The site on human RNA-binding protein 12 (RBM12) posed a mixed chemical problem. Its strands and loops displayed a tyrosine and a phenylalanine among lysine, arginine and amide side chains, so a binder had to cover aromatic rings while accommodating their charged and polar neighbours.

Target sequence: FCVYLKGLPFEAENKHVIDFFKKLDIVEDSIYIAYGPNGKATGEGFVEFRNEADYKAALCRHKQYMGNRFIQVHPITK

Starting antibody Fv (VH and VL): VH: QVQLVQSGAEVKKPGASVKVSCKASGYTFTSYYMNWVRQAPRQGLEWMGTIQPSEDETMYAQKFKDRVTMTRDTSTSTVYMELSSLRSEDTAVYYCARSGYDDGDYYFDYWGQGTLVTVSS VL: DIVMTQTPLSLSVTPGQPASISCRSSESLLWTSGETYFYWYLHKPGQPPQLLIYLGSNRASGVPDRFSGSGSGTDFTLKISRVEAEDVGVYYCMQSIELPYTFGGGTKVEIK

All structures and outcomes described here were computed, and none was measured. Numbering is sequential along each chain, and binder residues are marked VH or VL.

Initially, VH Met59, VH Tyr106 and VL Leu99 surrounded target Tyr65, while VH Tyr106, VL Trp31 and VL Tyr37 lay against target Phe70. VL glutamates paired with target Lys63 and Arg69. Each candidate was made from, and compared with, the best design so far, termed the reference.

## Candidate 1: VH Tyr101Thr

This change removed a ring in CDR-H3 that had no persistent target contact. The modelled interface deteriorated, and VH Tyr101 stayed. The candidate could not be placed reliably, so its contacts offered no explanation.

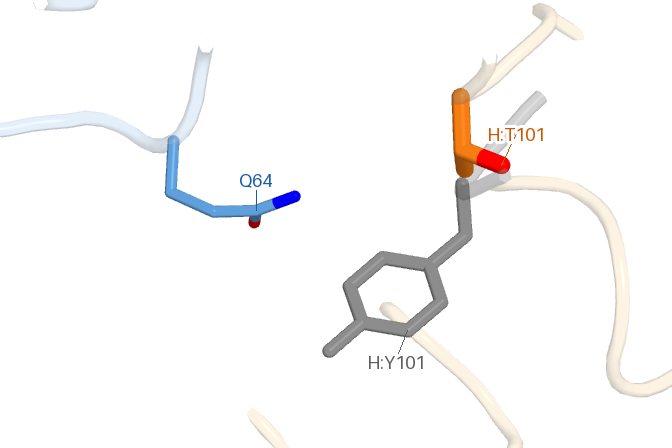
VH Tyr101Thr is shown near target Gln64, with the old side chain gray, the new one orange and the target blue. Throughout, dashed lines are the polar contacts of just the one model drawn; some don't hold up in repeat predictions, and the text doesn't count them.

## Candidate 2: VH Thr50Ala

VH Thr50 in CDR-H2, also without a steady target partner, was shortened to alanine. The candidate was a poorer predicted binder and was set aside. Its pose was too uncertain to show why.

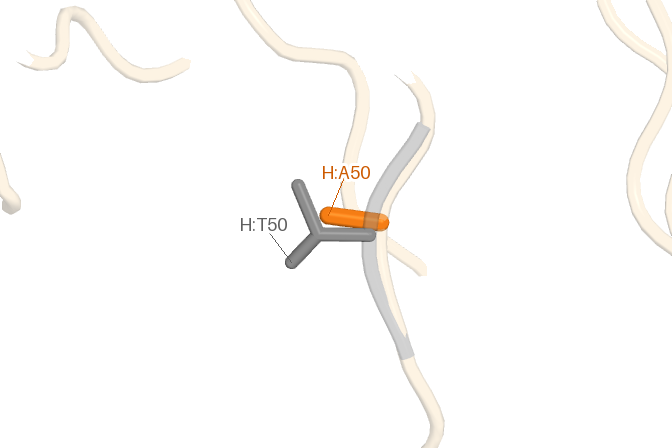
VH Thr50Ala is shown with the old binder laid onto the new pose and no target residue close enough to draw.

## Candidate 3: VH Thr50Met

The same unengaged threonine was lengthened to methionine. The modelled interface improved, making this the reference. VH Met50 packed against target Tyr65, as VL Tyr101 now did, and VH Tyr101 met target Gln64. The flexible, nonpolar side chain probably reached a ring too distant for threonine or alanine.

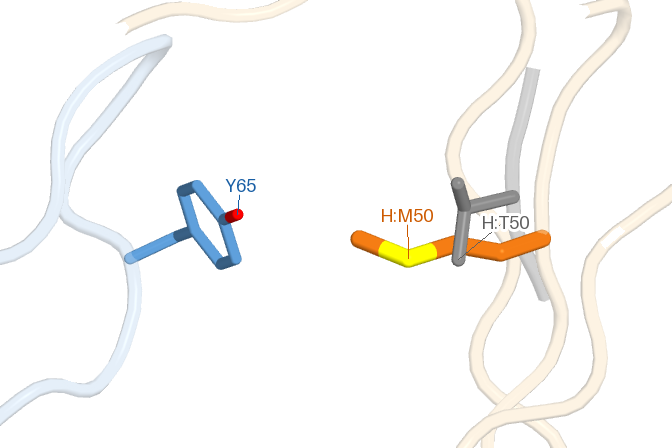
VH Thr50Met is shown with target Tyr65.

## Candidate 4: VL Thr32Leu

Leucine replaced a CDR-L1 threonine that hydrogen-bonded to target Gln72. The result was probably a poorer predicted binder and was not kept. Leucine only grazed target Lys6, Gly7 and Gln72, and a salt bridge from VH Glu57 to target Lys22 disappeared. The hydroxyl's bond seemed to have been given up for little packing.

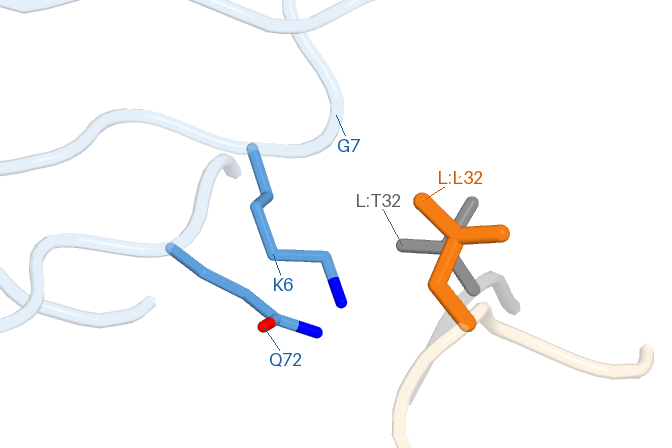
VL Thr32Leu is shown with target Lys6, Gly7 and Gln72.

## Candidate 5: VL Ser33Asp

VL Ser33 in CDR-L1, which brushed target Gln72, became aspartate. This gave a better predicted binder and a new reference. Aspartate made only marginal contact with target Lys63 and Gln72. Its negative charge may have complemented the nearby lysines without requiring close packing.

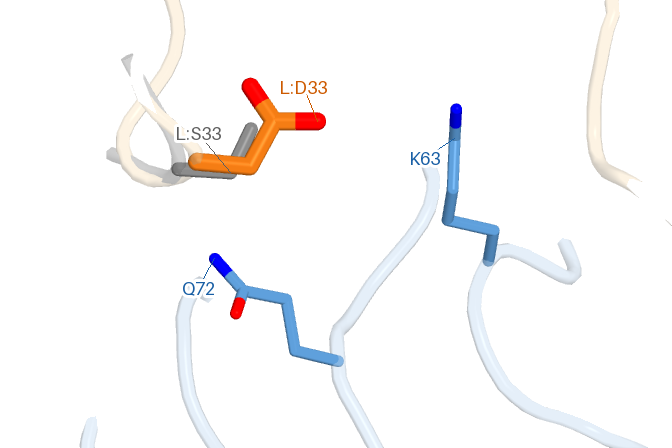
VL Ser33Asp is shown with target Lys63 and Gln72.

## Candidate 6: VL Trp31Arg

Arginine replaced the CDR-L1 tryptophan lying against target Gly7, Arg69 and Phe70. The modelled interface deteriorated sharply, and the reference stood. Arginine packed against target Phe70 and hydrogen-bonded to its backbone, but VL Thr32 lost its bond to target Gln72, and salt bridges from VL Glu27 to target Arg69 and VH Glu55 to target Lys23 broke. A cation probably suited this basic patch much less than a ring.

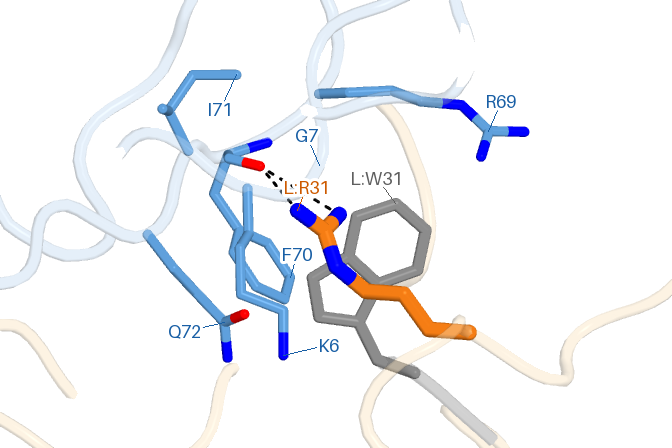
VL Trp31Arg is shown with target residues including Gly7, Arg69 and Phe70.

## Candidate 7: VL Asp33Thr

The aspartate skirting target Lys63 and Gln72 became threonine. This was a far poorer predicted binder, so aspartate remained. Threonine packed against target Lys6 and Gln72 and hydrogen-bonded to the latter, while bonds from VL Thr32 to target Gln72 and VL Tyr37 to target Lys63 vanished. Lost charge and disturbed neighbours may have outweighed the added contacts.

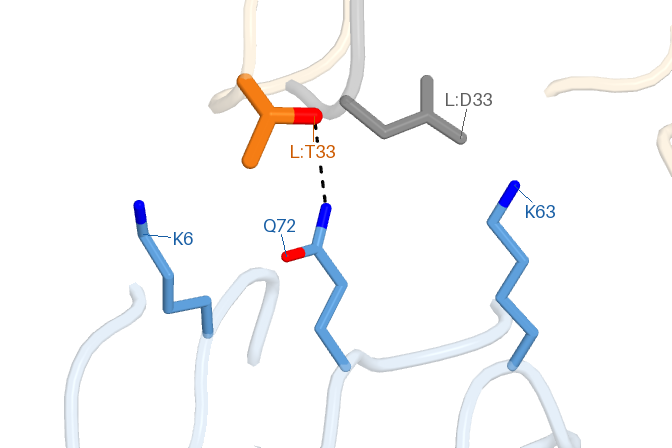
VL Asp33Thr is shown with target Lys6, Lys63 and Gln72.

## Candidate 8: VL Trp31Tyr

The tryptophan covering target Gly7, Arg69 and Phe70 was exchanged for tyrosine. The modelled interface improved, and the change was carried forward. Tyrosine lay against target Phe70 and Gln72 and hydrogen-bonded to the Phe70 backbone, although VL Glu27 lost its bridge to target Arg69. Arginine had made the same bond and lost the same bridge, so the advantage likely came from offering a donor on a neutral aromatic ring.

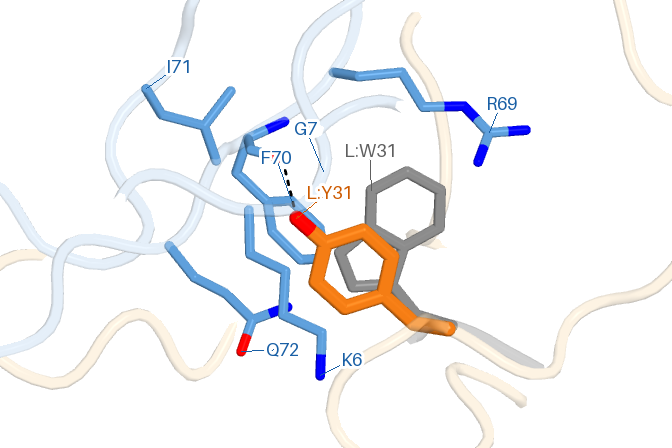
VL Trp31Tyr is shown with target residues including Gly7, Phe70 and Gln72.

## Candidate 9: VL Glu98Thr

Threonine replaced the CDR-L3 glutamate salt-bridged to target Arg69. The modelled interface held about level, and glutamate was retained. Threonine hydrogen-bonded to target Arg69 and, along with VL Ile97, packed against it, which may have compensated for the missing ion pair.

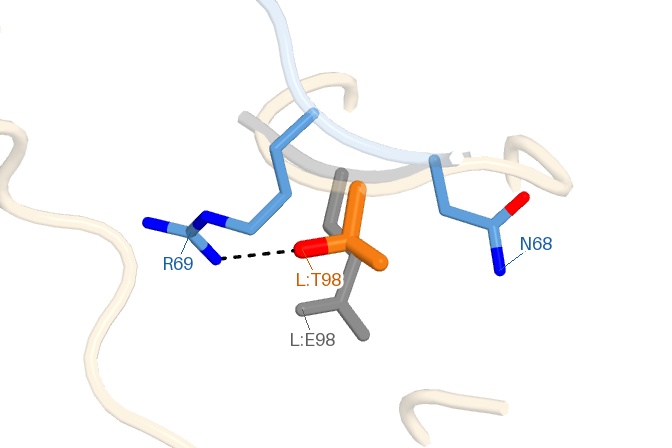
VL Glu98Thr is shown with target Asn68 and Arg69.

## Candidate 10: VH Asp103Gln

VH Asp103 in CDR-H3, by now only grazing target Lys63, became glutamine. Predicted binding was essentially unchanged, and the reference stood. Glutamine touched the lysine just as lightly, suggesting that the charge here contributed little.

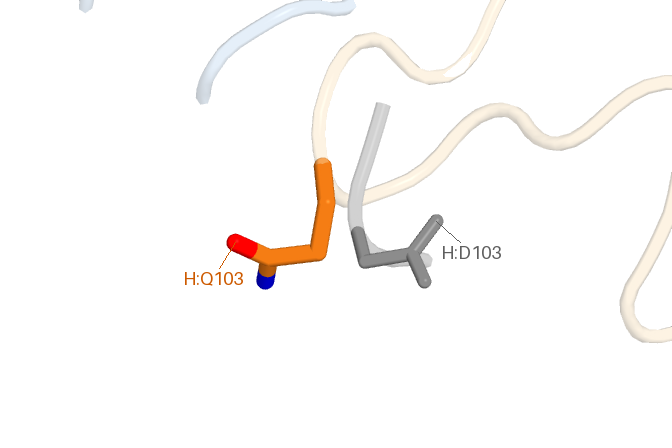
VH Asp103Gln is shown with no target residue close enough to draw.

## Candidate 11: VH Asp103Tyr

The same aspartate at the fringe of target Lys63 became tyrosine. The candidate was a comparable predicted binder and was not adopted. The new residue's backbone hydrogen-bonded to target Lys63, while VL Glu98 lost its bridge to target Arg69. The ring itself appeared to add little.

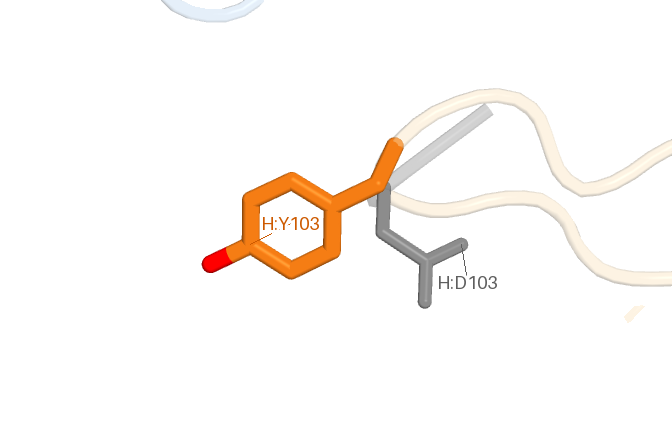
VH Asp103Tyr is shown with no target residue in drawing range.

## Candidate 12: VH Asp103Thr

Threonine, small and branched, next replaced this aspartate and its glancing contact with target Lys63. The modelled interface improved, and this became the reference. Threonine also only brushed the lysine, so the contacts did not explain the gain. An effect on loop shape was one possibility.

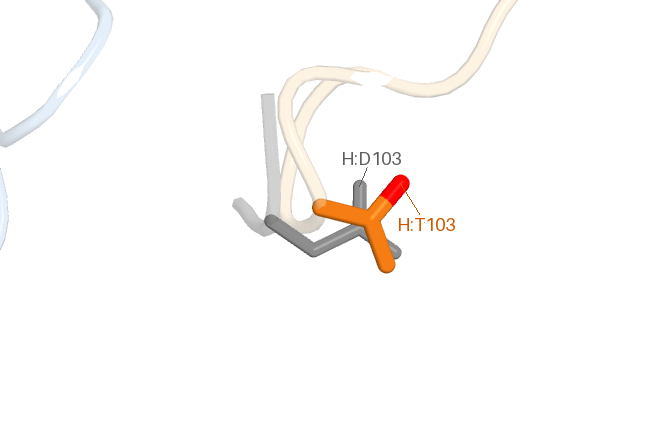
VH Asp103Thr is shown with no target residue near enough to include.

## Candidate 13: VL Asp33Glu

The aspartate bordering target Lys63 and Gln72 was extended by one methylene. A poorer predicted binder resulted and was dropped. Glutamate formed a salt bridge with target Lys6, but VL Thr32 lost its hydrogen bonds to target Lys6 and Gln72, and VL Tyr31 left target Gly7. As with threonine here, closer engagement seemed to come at the neighbours' expense.

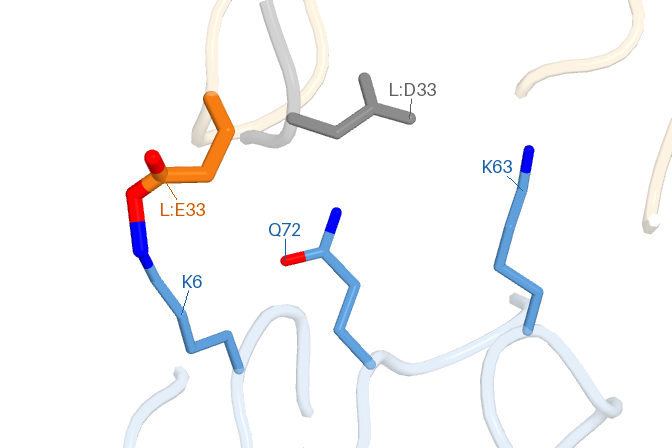
VL Asp33Glu is shown with target Lys6, Lys63 and Gln72.

## Candidate 14: VL Leu99His

Histidine replaced the CDR-L3 leucine that packed against target Tyr65 and Asn68 and shared a backbone hydrogen bond with the latter. The modelled interface deteriorated, and leucine was kept. Histidine preserved those contacts, but VH Met50 no longer reached target Tyr65. The polar ring may have unsettled the nonpolar cluster there.

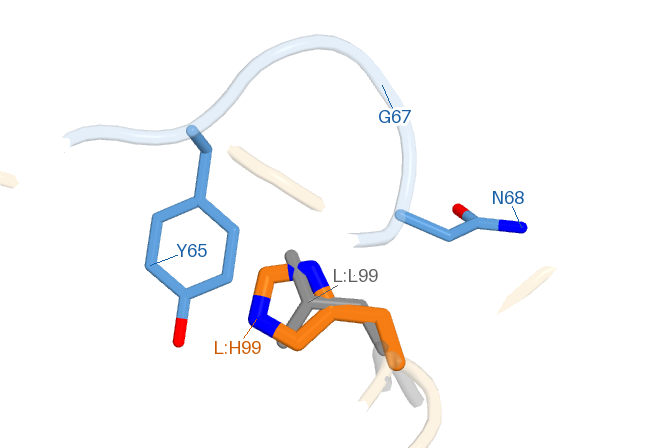
VL Leu99His is shown with target Tyr65, Gly67 and Asn68.

## The resulting design

Candidate 12 was the best overall and a far better predicted binder than the start, with a confidently modelled interface. It carried VH Thr50Met, VH Asp103Thr, VL Trp31Tyr and VL Ser33Asp.

Final sequence: VH: QVQLVQSGAEVKKPGASVKVSCKASGYTFTSYYMNWVRQAPRQGLEWMGMIQPSEDETMYAQKFKDRVTMTRDTSTSTVYMELSSLRSEDTAVYYCARSGYDTGDYYFDYWGQGTLVTVSS VL: DIVMTQTPLSLSVTPGQPASISCRSSESLLYTDGETYFYWYLHKPGQPPQLLIYLGSNRASGVPDRFSGSGSGTDFTLKISRVEAEDVGVYYCMQSIELPYTFGGGTKVEIK

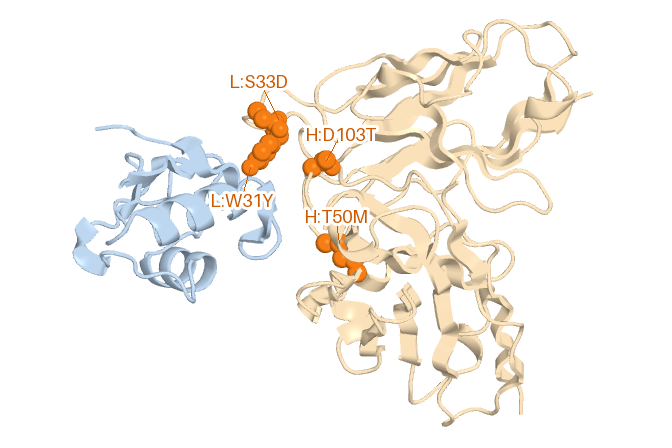
The final complex is shown with the target pale blue, the binder pale orange and side chains differing from the start as orange spheres.

## What the predictions favored

The predictions favored nonpolar side chains around target Tyr65, supplied by VH Met50, VH Met59 and VL Leu99, with VL Tyr101 adding a hydrogen bond. Around target Phe70 they favored rings that also made polar bonds: VL Tyr31 to its backbone, and VL Tyr37 and VH Tyr106, neither of which was varied, to target Lys63.

At the edges, they favored a short acid at VL 33, probably a hydroxyl at VL 32 for target Gln72, and, for unclear reasons, threonine at VH 103. Target Arg69 accepted either glutamate or threonine at VL 98. They disfavored arginine at VL 31, histidine at VL 99, alanine at VH 50 and threonine in place of VH Tyr101, which ended up against target Gln64. They also disfavored threonine or glutamate at VL 33, where new contacts came with the loss of neighbouring hydrogen bonds.